# Shaping a nanobody against a bacterial PTS EIIB protein

Our target is a bacterial PTS EIIB type-2 domain-containing protein.

Target sequence: MAWEETPKPIFFERNTMSSIEAADVKKICLACEAGAGSSLMVKNSLIKKAKKAGLEVEIVHSPATQIPSDADIVVTHQGLAGVAKQSAPDNAVLIQYIMFMNDPSLNKLIKDLAEGNTITST

Starting nanobody, numbered sequentially along the chain: EVQLVESGGGLVQPGGSLRLSCAASGFTIRLRDMAWFRQAPGKEREFVAESRPGGPTRYGASVVGRFTMSRDDSKNTVYLQMNSLRAEDTAVYYCAARFMLDEGGPYEYWGQGTLVTVSS

Computed backbone of the complex, before any changes:
């Protein structure tokens, strides 16, 4: 019964459509489930794509319950989005992926970063 | 605004040469697969050539050995050198662009085309 006071803070009714300009992005956090090897594959793929596009962003990896407070963008599997939203900074942009390889949302993230576009939470 | 503008089309005799240009604006071709397609009257659009960033150039079977595609990222322009032209090369030639990570997917941007007529 420890969950009778649900942790639905004031921001529960907040619009989840956060955005950030590509030029302001310094840190991307890949939020994962502890012990999940597939998240390393997604992280390494994202790093390779960012390098190919000439990007100078820091890409780090953390559990979805322990997202760094300075993360500008949080990347997570769709199934972890709820946990990631609870842990992420209020202003962080959330990008959800489904596919471990060649995910369209992650490819669009790289494109928007490379072209100087606005990035909006998915 | 994104635009692809083809130029260099015209009337040429069989065996002659033409060079097409496609100037891009609103995006950099450095991060794009760039391609040429052509469409003759009453026919389906046909793949001609593709240049991928840092990758090989590919050609359609009907033009290999005769056409050469090149890119100049500093001018944001691609070219198609067409040699040994034949009547069957008569078509409207289109330039197309696709973000490099969307390989295998449809091309996102298309030009309006430039007409090449090969006739004696």
């Amino acid at each position: 019964m420890a969950w009778e006071e649900t942790p639905k803070p004031i921001f529960f009714e907040r619009n989840t459509m956060s955005s950030i300009e590509a030029a302001d992005v310094k840190k991307i956090c890949l939020a994962c489930e502890a012990g999940a090897g597939s998240s390393l594959m997604v992280k390494n793929s994202l790093i390779k794509k960012a390098k190919k596009a000439g990007l100078e962003v820091e890409i780090v990896h953390s559990p979805a319950t322990q997202i760094p407070s300075d993360a500008d963008i949080v990347v997570t599997h769709q199934g972890l989005a709820g946990v990631a939203k609870q842990s992420a900074p209020d202003n962080a942009v959330l990008i959800q992926y489904i596919m471990f390889m060649n995910d369209p949302s992650l490819n669009k993230l790289i494109k928007d970063l490379a072209e100087g576009n606005t990035i909006t939470s998915t | 605004e994104v635009q692809l503008v083809e130029s260099g089309g015209g009337l040429v005799q069989p065996g002659g040469s033409l060079r097409l240009s496609c100037a891009a604006s609103g995006f950099t071709i450095r991060l794009r697969d760039m391609a040429w397609f052509r469409q003759a009257p009453g026919k389906e659009r046909e793949f001609v050539a593709e240049s991928r960033p840092g990758g090989p150039t590919r050609y359609g079977a009907s033009v290999v050995g005769r056409f050469t595609m090149s890119r100049d990222d500093s001018k944001n322009t691609v070219y198609l050198q067409m040699n040994s032209l034949r009547a069957e090369d008569t078509a409207v030639y289109y330039c197309a662009a696709r973000f490099m990570l969307d390989e295998g997917g449809p091309y996102e941007y298309w030009g309006q085309g430039t007409l090449v007529t090969v006739s004696s």

Every structure here is a computer model of target and binder together, and every outcome is a prediction drawn from such models, with nothing measured.

## The middle of CDR3

We begin with p.Asp102Arg, a charge reversal in the binder's third complementarity-determining loop, CDR3. The starting design, our baseline, has no reliable placement on the target, so we cannot say what its residues touch. The variant comes out behind in the prediction. Its placement is also uncertain, leaving no contacts to explain why.

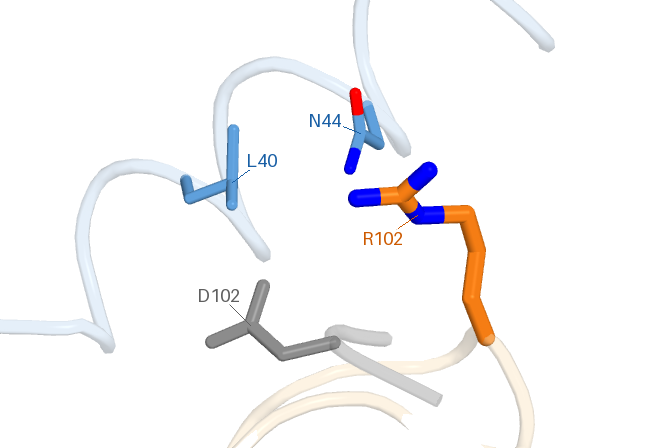
Here is p.Asp102Arg near target Leu40 and Asn44, with the old binder overlaid on the new pose, the old side chain gray, the new one orange and target residues blue. Throughout, dashed lines are the polar contacts of just the one model drawn; the description keeps to bonds found in a majority of the models.

Next we combine p.Arg32Pro in CDR1 with p.Phe99Asn and p.Leu101Arg in CDR3, again without known partners for the old residues. The trio is computed to be unfavorable. No clear binding mode emerges, and we cannot single out one swap.

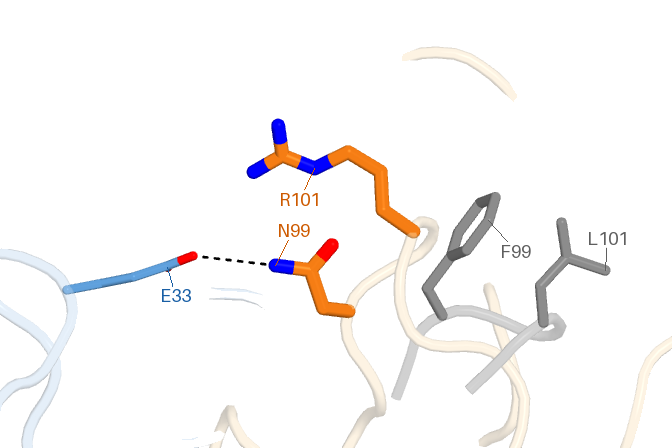
An overlay on the new pose shows p.Leu101Arg and p.Phe99Asn with target Glu33.

Suppose we pair p.Leu101Asn with p.Glu108Met, making one unplaced CDR3 side chain polar and another hydrophobic. This is predicted to be deleterious. The model still cannot settle the binder anywhere.

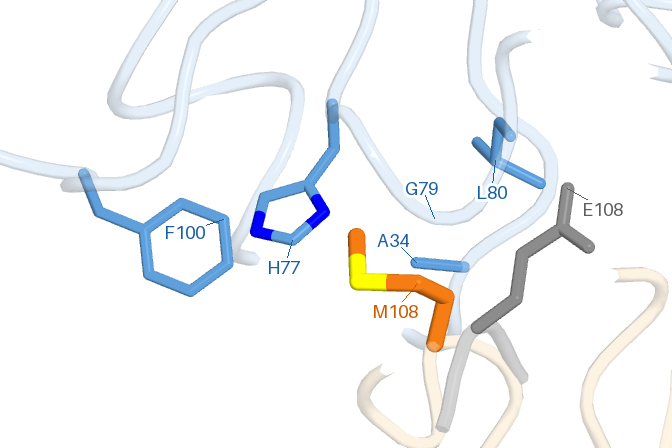
We see p.Glu108Met overlaid on the new pose, with target His77, Leu80 and Phe100.

Back at the binder's Asp102, whose partners remain unknown, p.Asp102Gln removes the charge and lengthens the side chain. It is expected to reduce affinity. Without a trustworthy pose, the reason stays open.

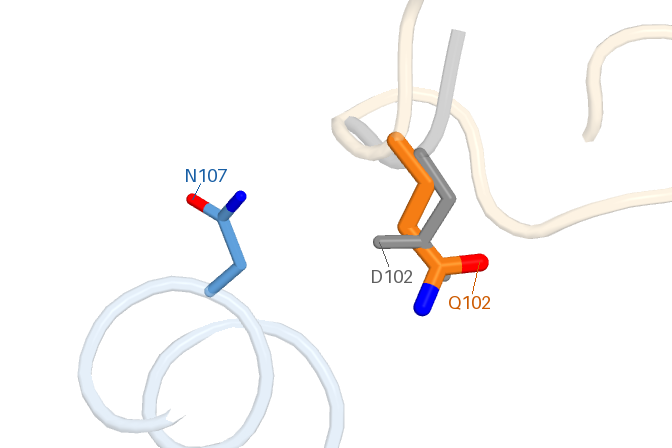
This view shows p.Asp102Gln with target Asn107.

Now p.Leu101Tyr puts an aromatic ring where leucine has no assignable contacts. The swap is predicted to be neutral, so we keep the starting baseline. Tyr101 does find partners: it rests against target Lys49, Asn107 and Ile110, hydrogen bonds to the Lys49 backbone, and uses its own backbone to bond with Asn107. Evidently, plausible contacts need not mean a better design.

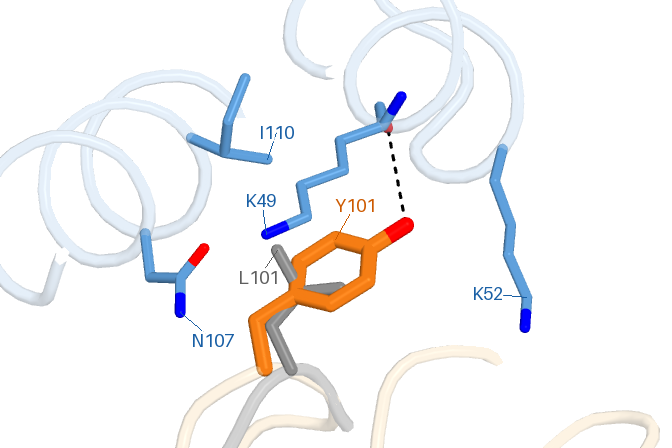
Target Lys49, Lys52, Asn107 and Ile110 surround p.Leu101Tyr.

What about trimming that same leucine to a methyl group, with p.Leu101Ala? This variant comes out ahead in the prediction and becomes the baseline. Ala101 only grazes target Lys49 and Asn102, so its own contacts hardly explain the gain. Perhaps a small side chain lets the surrounding loop settle against the target.

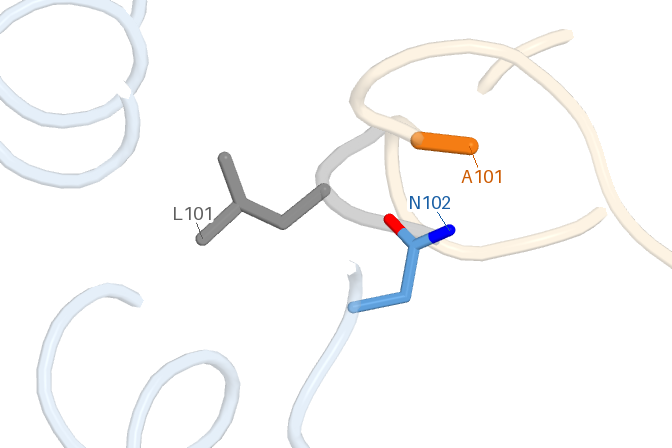
Overlaid on the new pose, p.Leu101Ala appears with target Asn102.

## The loops facing target Lys49 and Asn102

Carrying Ala101 forward, we try p.Gly54Glu in CDR2 with p.Met100Phe and p.Glu108Tyr in CDR3. Met100 lies against target Lys49 and Lys52, while the other two have no steady partners. The combination is computed to be strongly unfavorable. The binder loses its defined placement, and the three effects cannot be separated here.

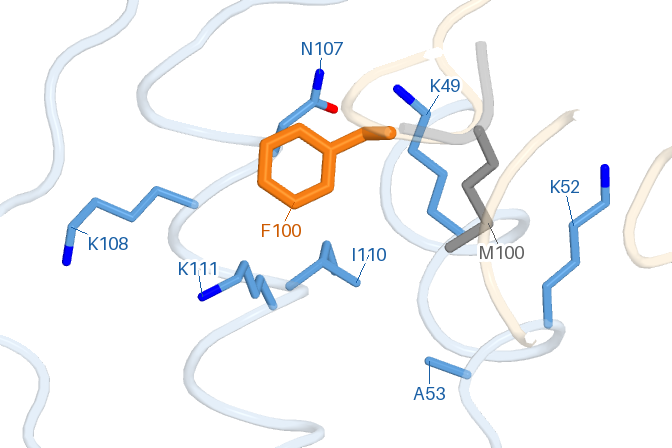
On the earlier pose, p.Met100Phe is drawn with target Lys49, Lys52 and Ala53.

Consider p.Arg30Lys, p.Asp102Gln and p.Gly104Ser. Arg30, in CDR1, brushes target Lys52, Ala53 and Ala114. The binder's Asp102 forms a salt bridge with target Lys49, touches target Met101, and hydrogen bonds with target Ser45 and Asn102. The Gly104 backbone also bonds to that asparagine. In the prediction, this variant falls far behind. No dependable pose remains, and losing the aspartate's polar network is one plausible cause.

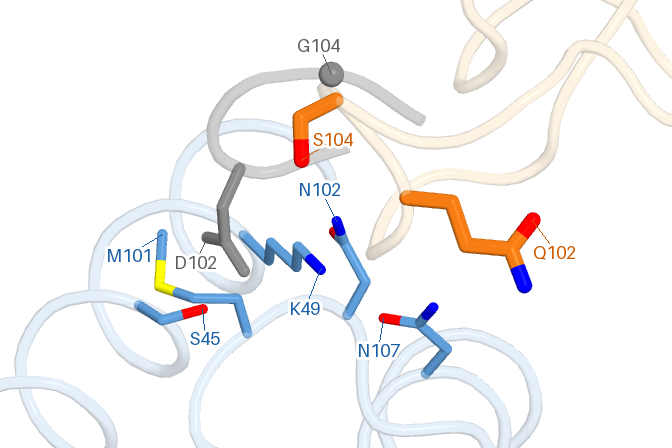
The earlier pose frames p.Asp102Gln and p.Gly104Ser with target Ser45, Lys49 and Asn102.

With p.Leu31Ile and p.Asp102Tyr, we change a CDR1 leucine resting on target Ala53 and the aspartate paired with target Lys49. A large reduction in affinity is expected. The placement becomes unreliable, possibly because a bulky, neutral ring cannot stand in for a compact carboxylate, though the isoleucine may contribute.

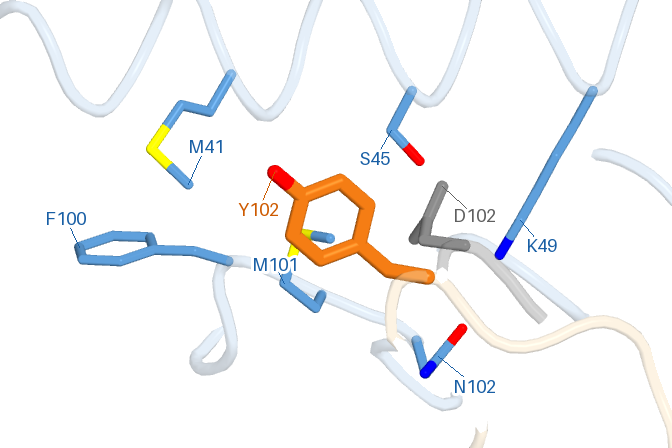
Here p.Asp102Tyr is laid onto the earlier pose near target Ser45, Lys49 and Met101.

The pair p.Ala101Pro and p.Asp102Glu alters the lightly touching alanine and its salt-bridging neighbor while keeping the negative charge. It is predicted to be highly deleterious. The model offers no firm contacts. Glutamate may reach too far, or proline, which restricts the backbone and lacks an amide hydrogen, may distort the loop.

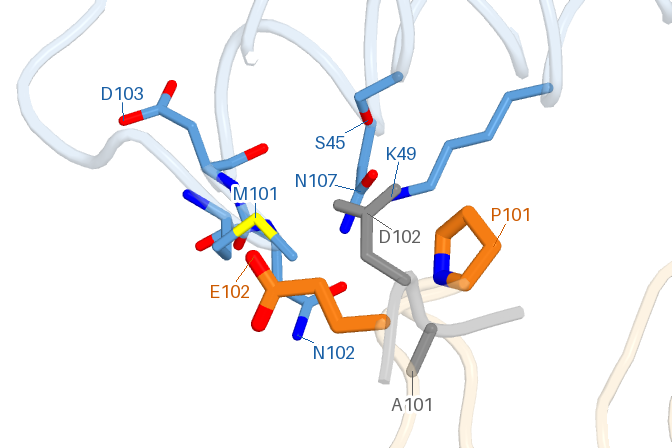
Target Lys49, Asn102 and Asn107 accompany p.Asp102Glu and p.Ala101Pro on the earlier pose.

We can also move the charge along the loop, using p.Asp102Ser and p.Gly104Asp. Both old residues hydrogen bond with target Asn102. The result is computed to be very unfavorable. With the pose now undefined, we can only infer that the acid's position matters, or that the loop needs glycine's flexibility.

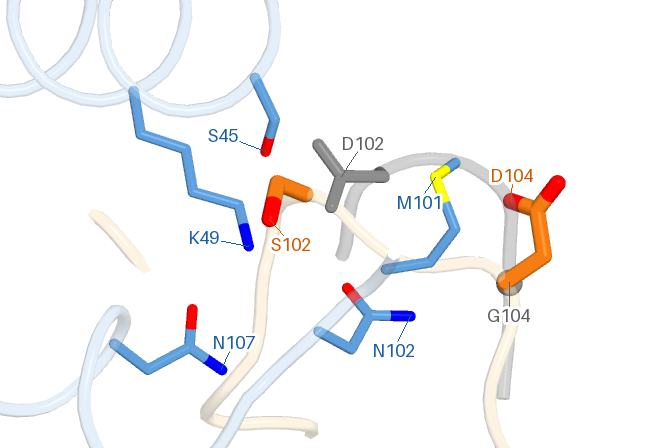
This overlay on the earlier pose shows p.Asp102Ser and p.Gly104Asp with target Ser45, Lys49 and Asn102.

Now take p.Met100Phe alone, replacing the flexible chain that lies against target Lys49 and Lys52. It is expected to reduce affinity sharply. The binder no longer docks convincingly, suggesting that the rigid ring is hard to accommodate with the loops as they stand.

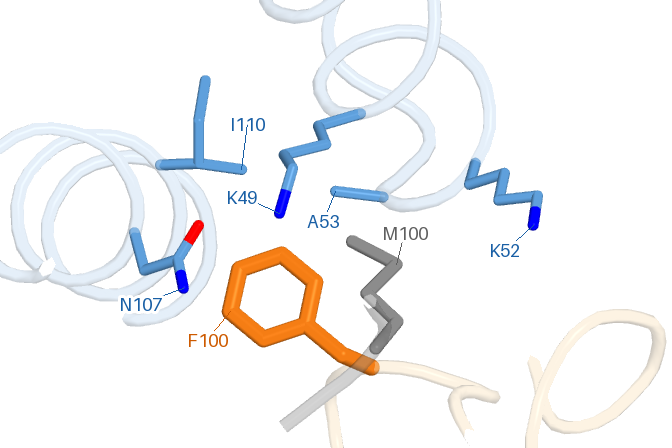
We see p.Met100Phe beside target Lys49, Lys52, Ala53 and Ile110.

In p.Met100Leu with p.Asp102Leu, leucines replace two partners of target Lys49, one packing against it and one pairing with its charge. The variant comes out well behind in the prediction. Its pose is unresolved. Leucine cannot supply the aspartate's side-chain bonds, which may matter, but neither swap is isolated.

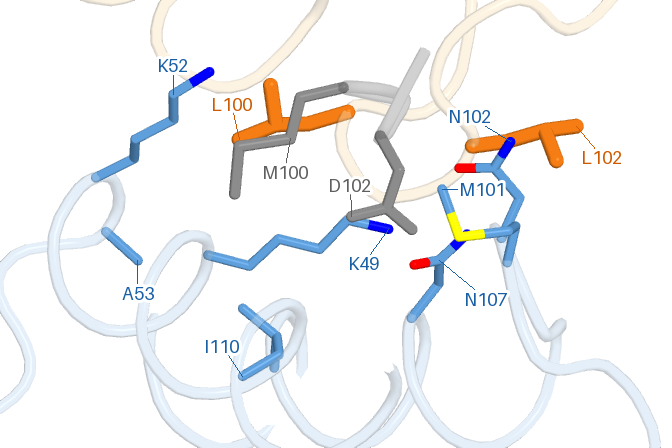
Laid onto the earlier pose, p.Asp102Leu and p.Met100Leu appear with target Lys49, Lys52 and Asn102.

Then come p.Phe99His and p.Ala101Phe. Phe99 leans on target Asn107 and Lys111, while Ala101 skims target Lys49 and Asn102. Together, the swaps are predicted to be severely deleterious. There is no secure pose to inspect, though a more polar ring at 99 or added bulk at 101 could be responsible.

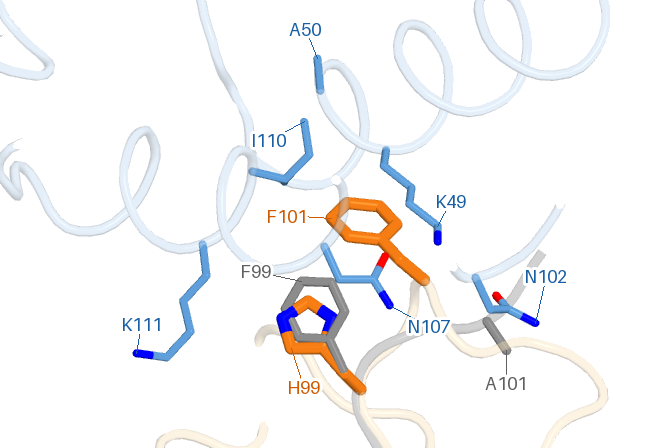
The earlier pose places p.Ala101Phe and p.Phe99His among target Lys49, Asn107, Ile110 and Lys111.

## CDR1, CDR3 and the target helix bearing Glu115

Our baseline still carries only p.Leu101Ala as we add p.Thr28Lys and p.Arg32Tyr in CDR1, together with p.Met100Phe. Thr28 has no steady partner, Arg32 just reaches target Lys111, and Met100 rests on target Lys49 and Lys52. This combination is expected to enhance affinity greatly, and all three swaps enter the baseline.

Tyr32 now lies against target Glu115 and hydrogen bonds to it. Phe100 covers target Lys49, Lys52 and Ala53, reminding us that lysine's long hydrocarbon stem offers a packing surface. Lys28 has no lasting contact. Meanwhile, Ala101 settles against target Lys49 and Asn107, bonding to the latter through its backbone. Phe99 leaves target Asn107, and Asp102 gives up its hydrogen bond to target Ser45 and its salt bridge to target Lys49.

Notice that Phe100, unfavorable alone, belongs to a favorable combination. A new CDR1 anchor may shift the binder enough to accommodate the ring.

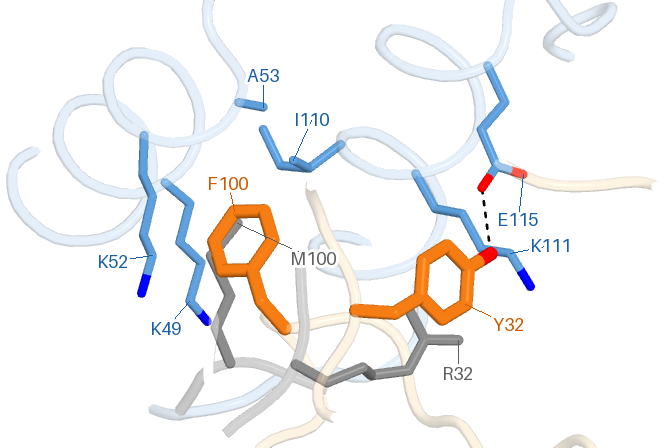
Here are p.Met100Phe and p.Arg32Tyr with target Lys49, Lys52, Ala53, Lys111 and Glu115.

The swap p.Tyr32Phe removes just the hydroxyl from the ring that packs against and bonds to target Glu115. The prediction puts it far behind the baseline. Phe32 makes only glancing contact with target Lys111 and Glu115. This clean comparison suggests that the hydroxyl's hydrogen bond holds the ring in place, and Tyr32 stays.

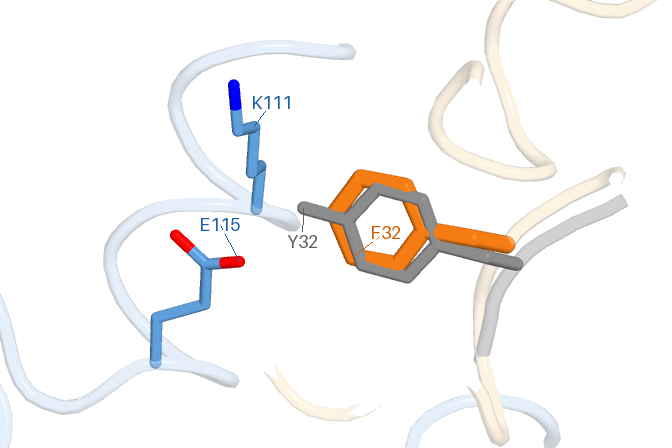
Target Lys111 and Glu115 are drawn beside p.Tyr32Phe.

We turn to p.Ile29Phe in CDR1 and p.Glu108Tyr in CDR3. Ile29 has no steady target contact, whereas Glu108 forms a salt bridge with target Lys111. The pair is predicted to be beneficial and joins the baseline.

Phe29 has no steady partner either, and Tyr108 merely brushes target Lys111, so their own contacts do not explain the gain. However, the binder's Lys28 now packs against target Ala114, hydrogen bonds to its backbone, and bonds through its own backbone to target Glu115. One or both swaps may act indirectly by repositioning CDR1.

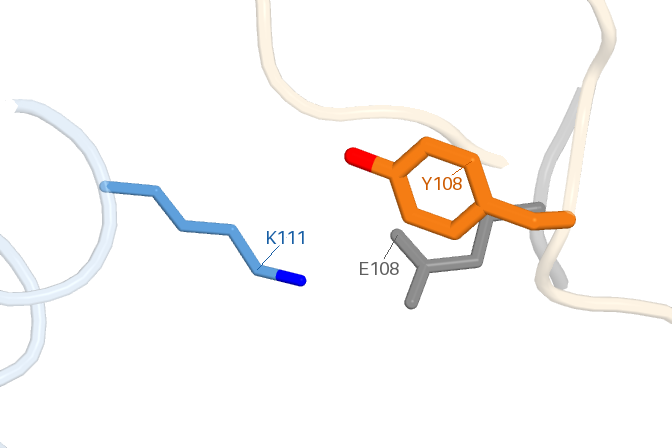
This close-up shows p.Glu108Tyr with target Lys111.

Now consider p.Phe99Val, p.Ala101Ser and p.Tyr108Phe. Phe99 sits against target Ile110, Lys111 and Ala114. Ala101 contacts target Lys49 and Asn107, with a backbone bond to the latter, and Tyr108 grazes target Lys111. The set is computed to be strongly unfavorable, so the baseline stands. The pose becomes uncertain. Valine may be too small to cover the ring's patch, although the other swaps could share the responsibility.

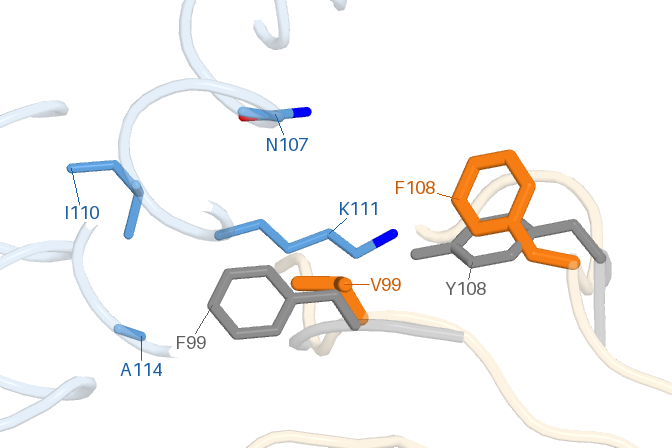
On the earlier pose, p.Tyr108Phe and p.Phe99Val appear with target Ile110, Lys111 and Ala114.

## The interface as a whole

The best design carries p.Thr28Lys, p.Ile29Phe, p.Arg32Tyr, p.Met100Phe, p.Leu101Ala and p.Glu108Tyr. It comes out far ahead of the start in the prediction, with a confidently modeled interface.

Final sequence: EVQLVESGGGLVQPGGSLRLSCAASGFKFRLYDMAWFRQAPGKEREFVAESRPGGPTRYGASVVGRFTMSRDDSKNTVYLQMNSLRAEDTAVYYCAARFFADEGGPYYYWGQGTLVTVSS

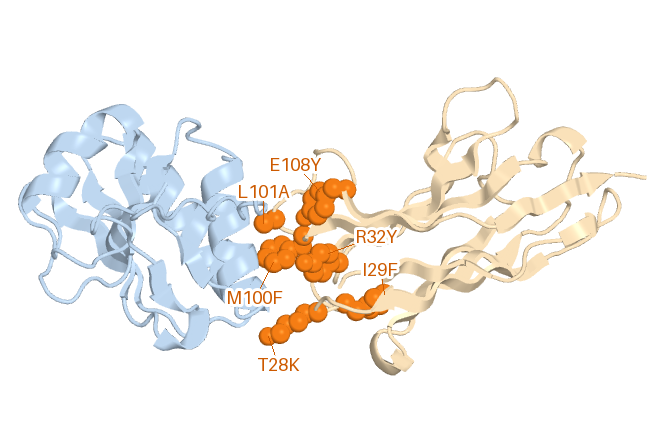
The whole final complex shows the target in pale blue and the binder in pale orange, with side chains that differ from the start as orange spheres.

So what does this target want? The predictions favor a binder that lays CDR3 rings across its helical surface: Phe99 on target Ile110, Lys111 and Ala114, and Phe100 on target Lys49, Lys52 and Ala53, with CDR1's Leu31 also meeting that alanine. Beside the rings, they favor a small Ala101, whose backbone bonds to target Asn107.

Polar contacts complete the modeled fit. Position 32 needs a ring with a hydroxyl for target Glu115, and Lys28 engages target Ala114 and Glu115. Asp102 ends up hydrogen bonded to target Asn107, and the binder's Tyr109 to target Lys111.

The predictions argue against removing the Tyr32 hydroxyl, or introducing Phe100 without the accompanying CDR1 swaps. They also favor keeping Phe99 and Asp102, although Phe99 is only ever changed alongside other residues, and Asp102 only before its partners shift. Above all, they favor treating CDR1 and CDR3 as one surface, because what suits one loop can depend on the other.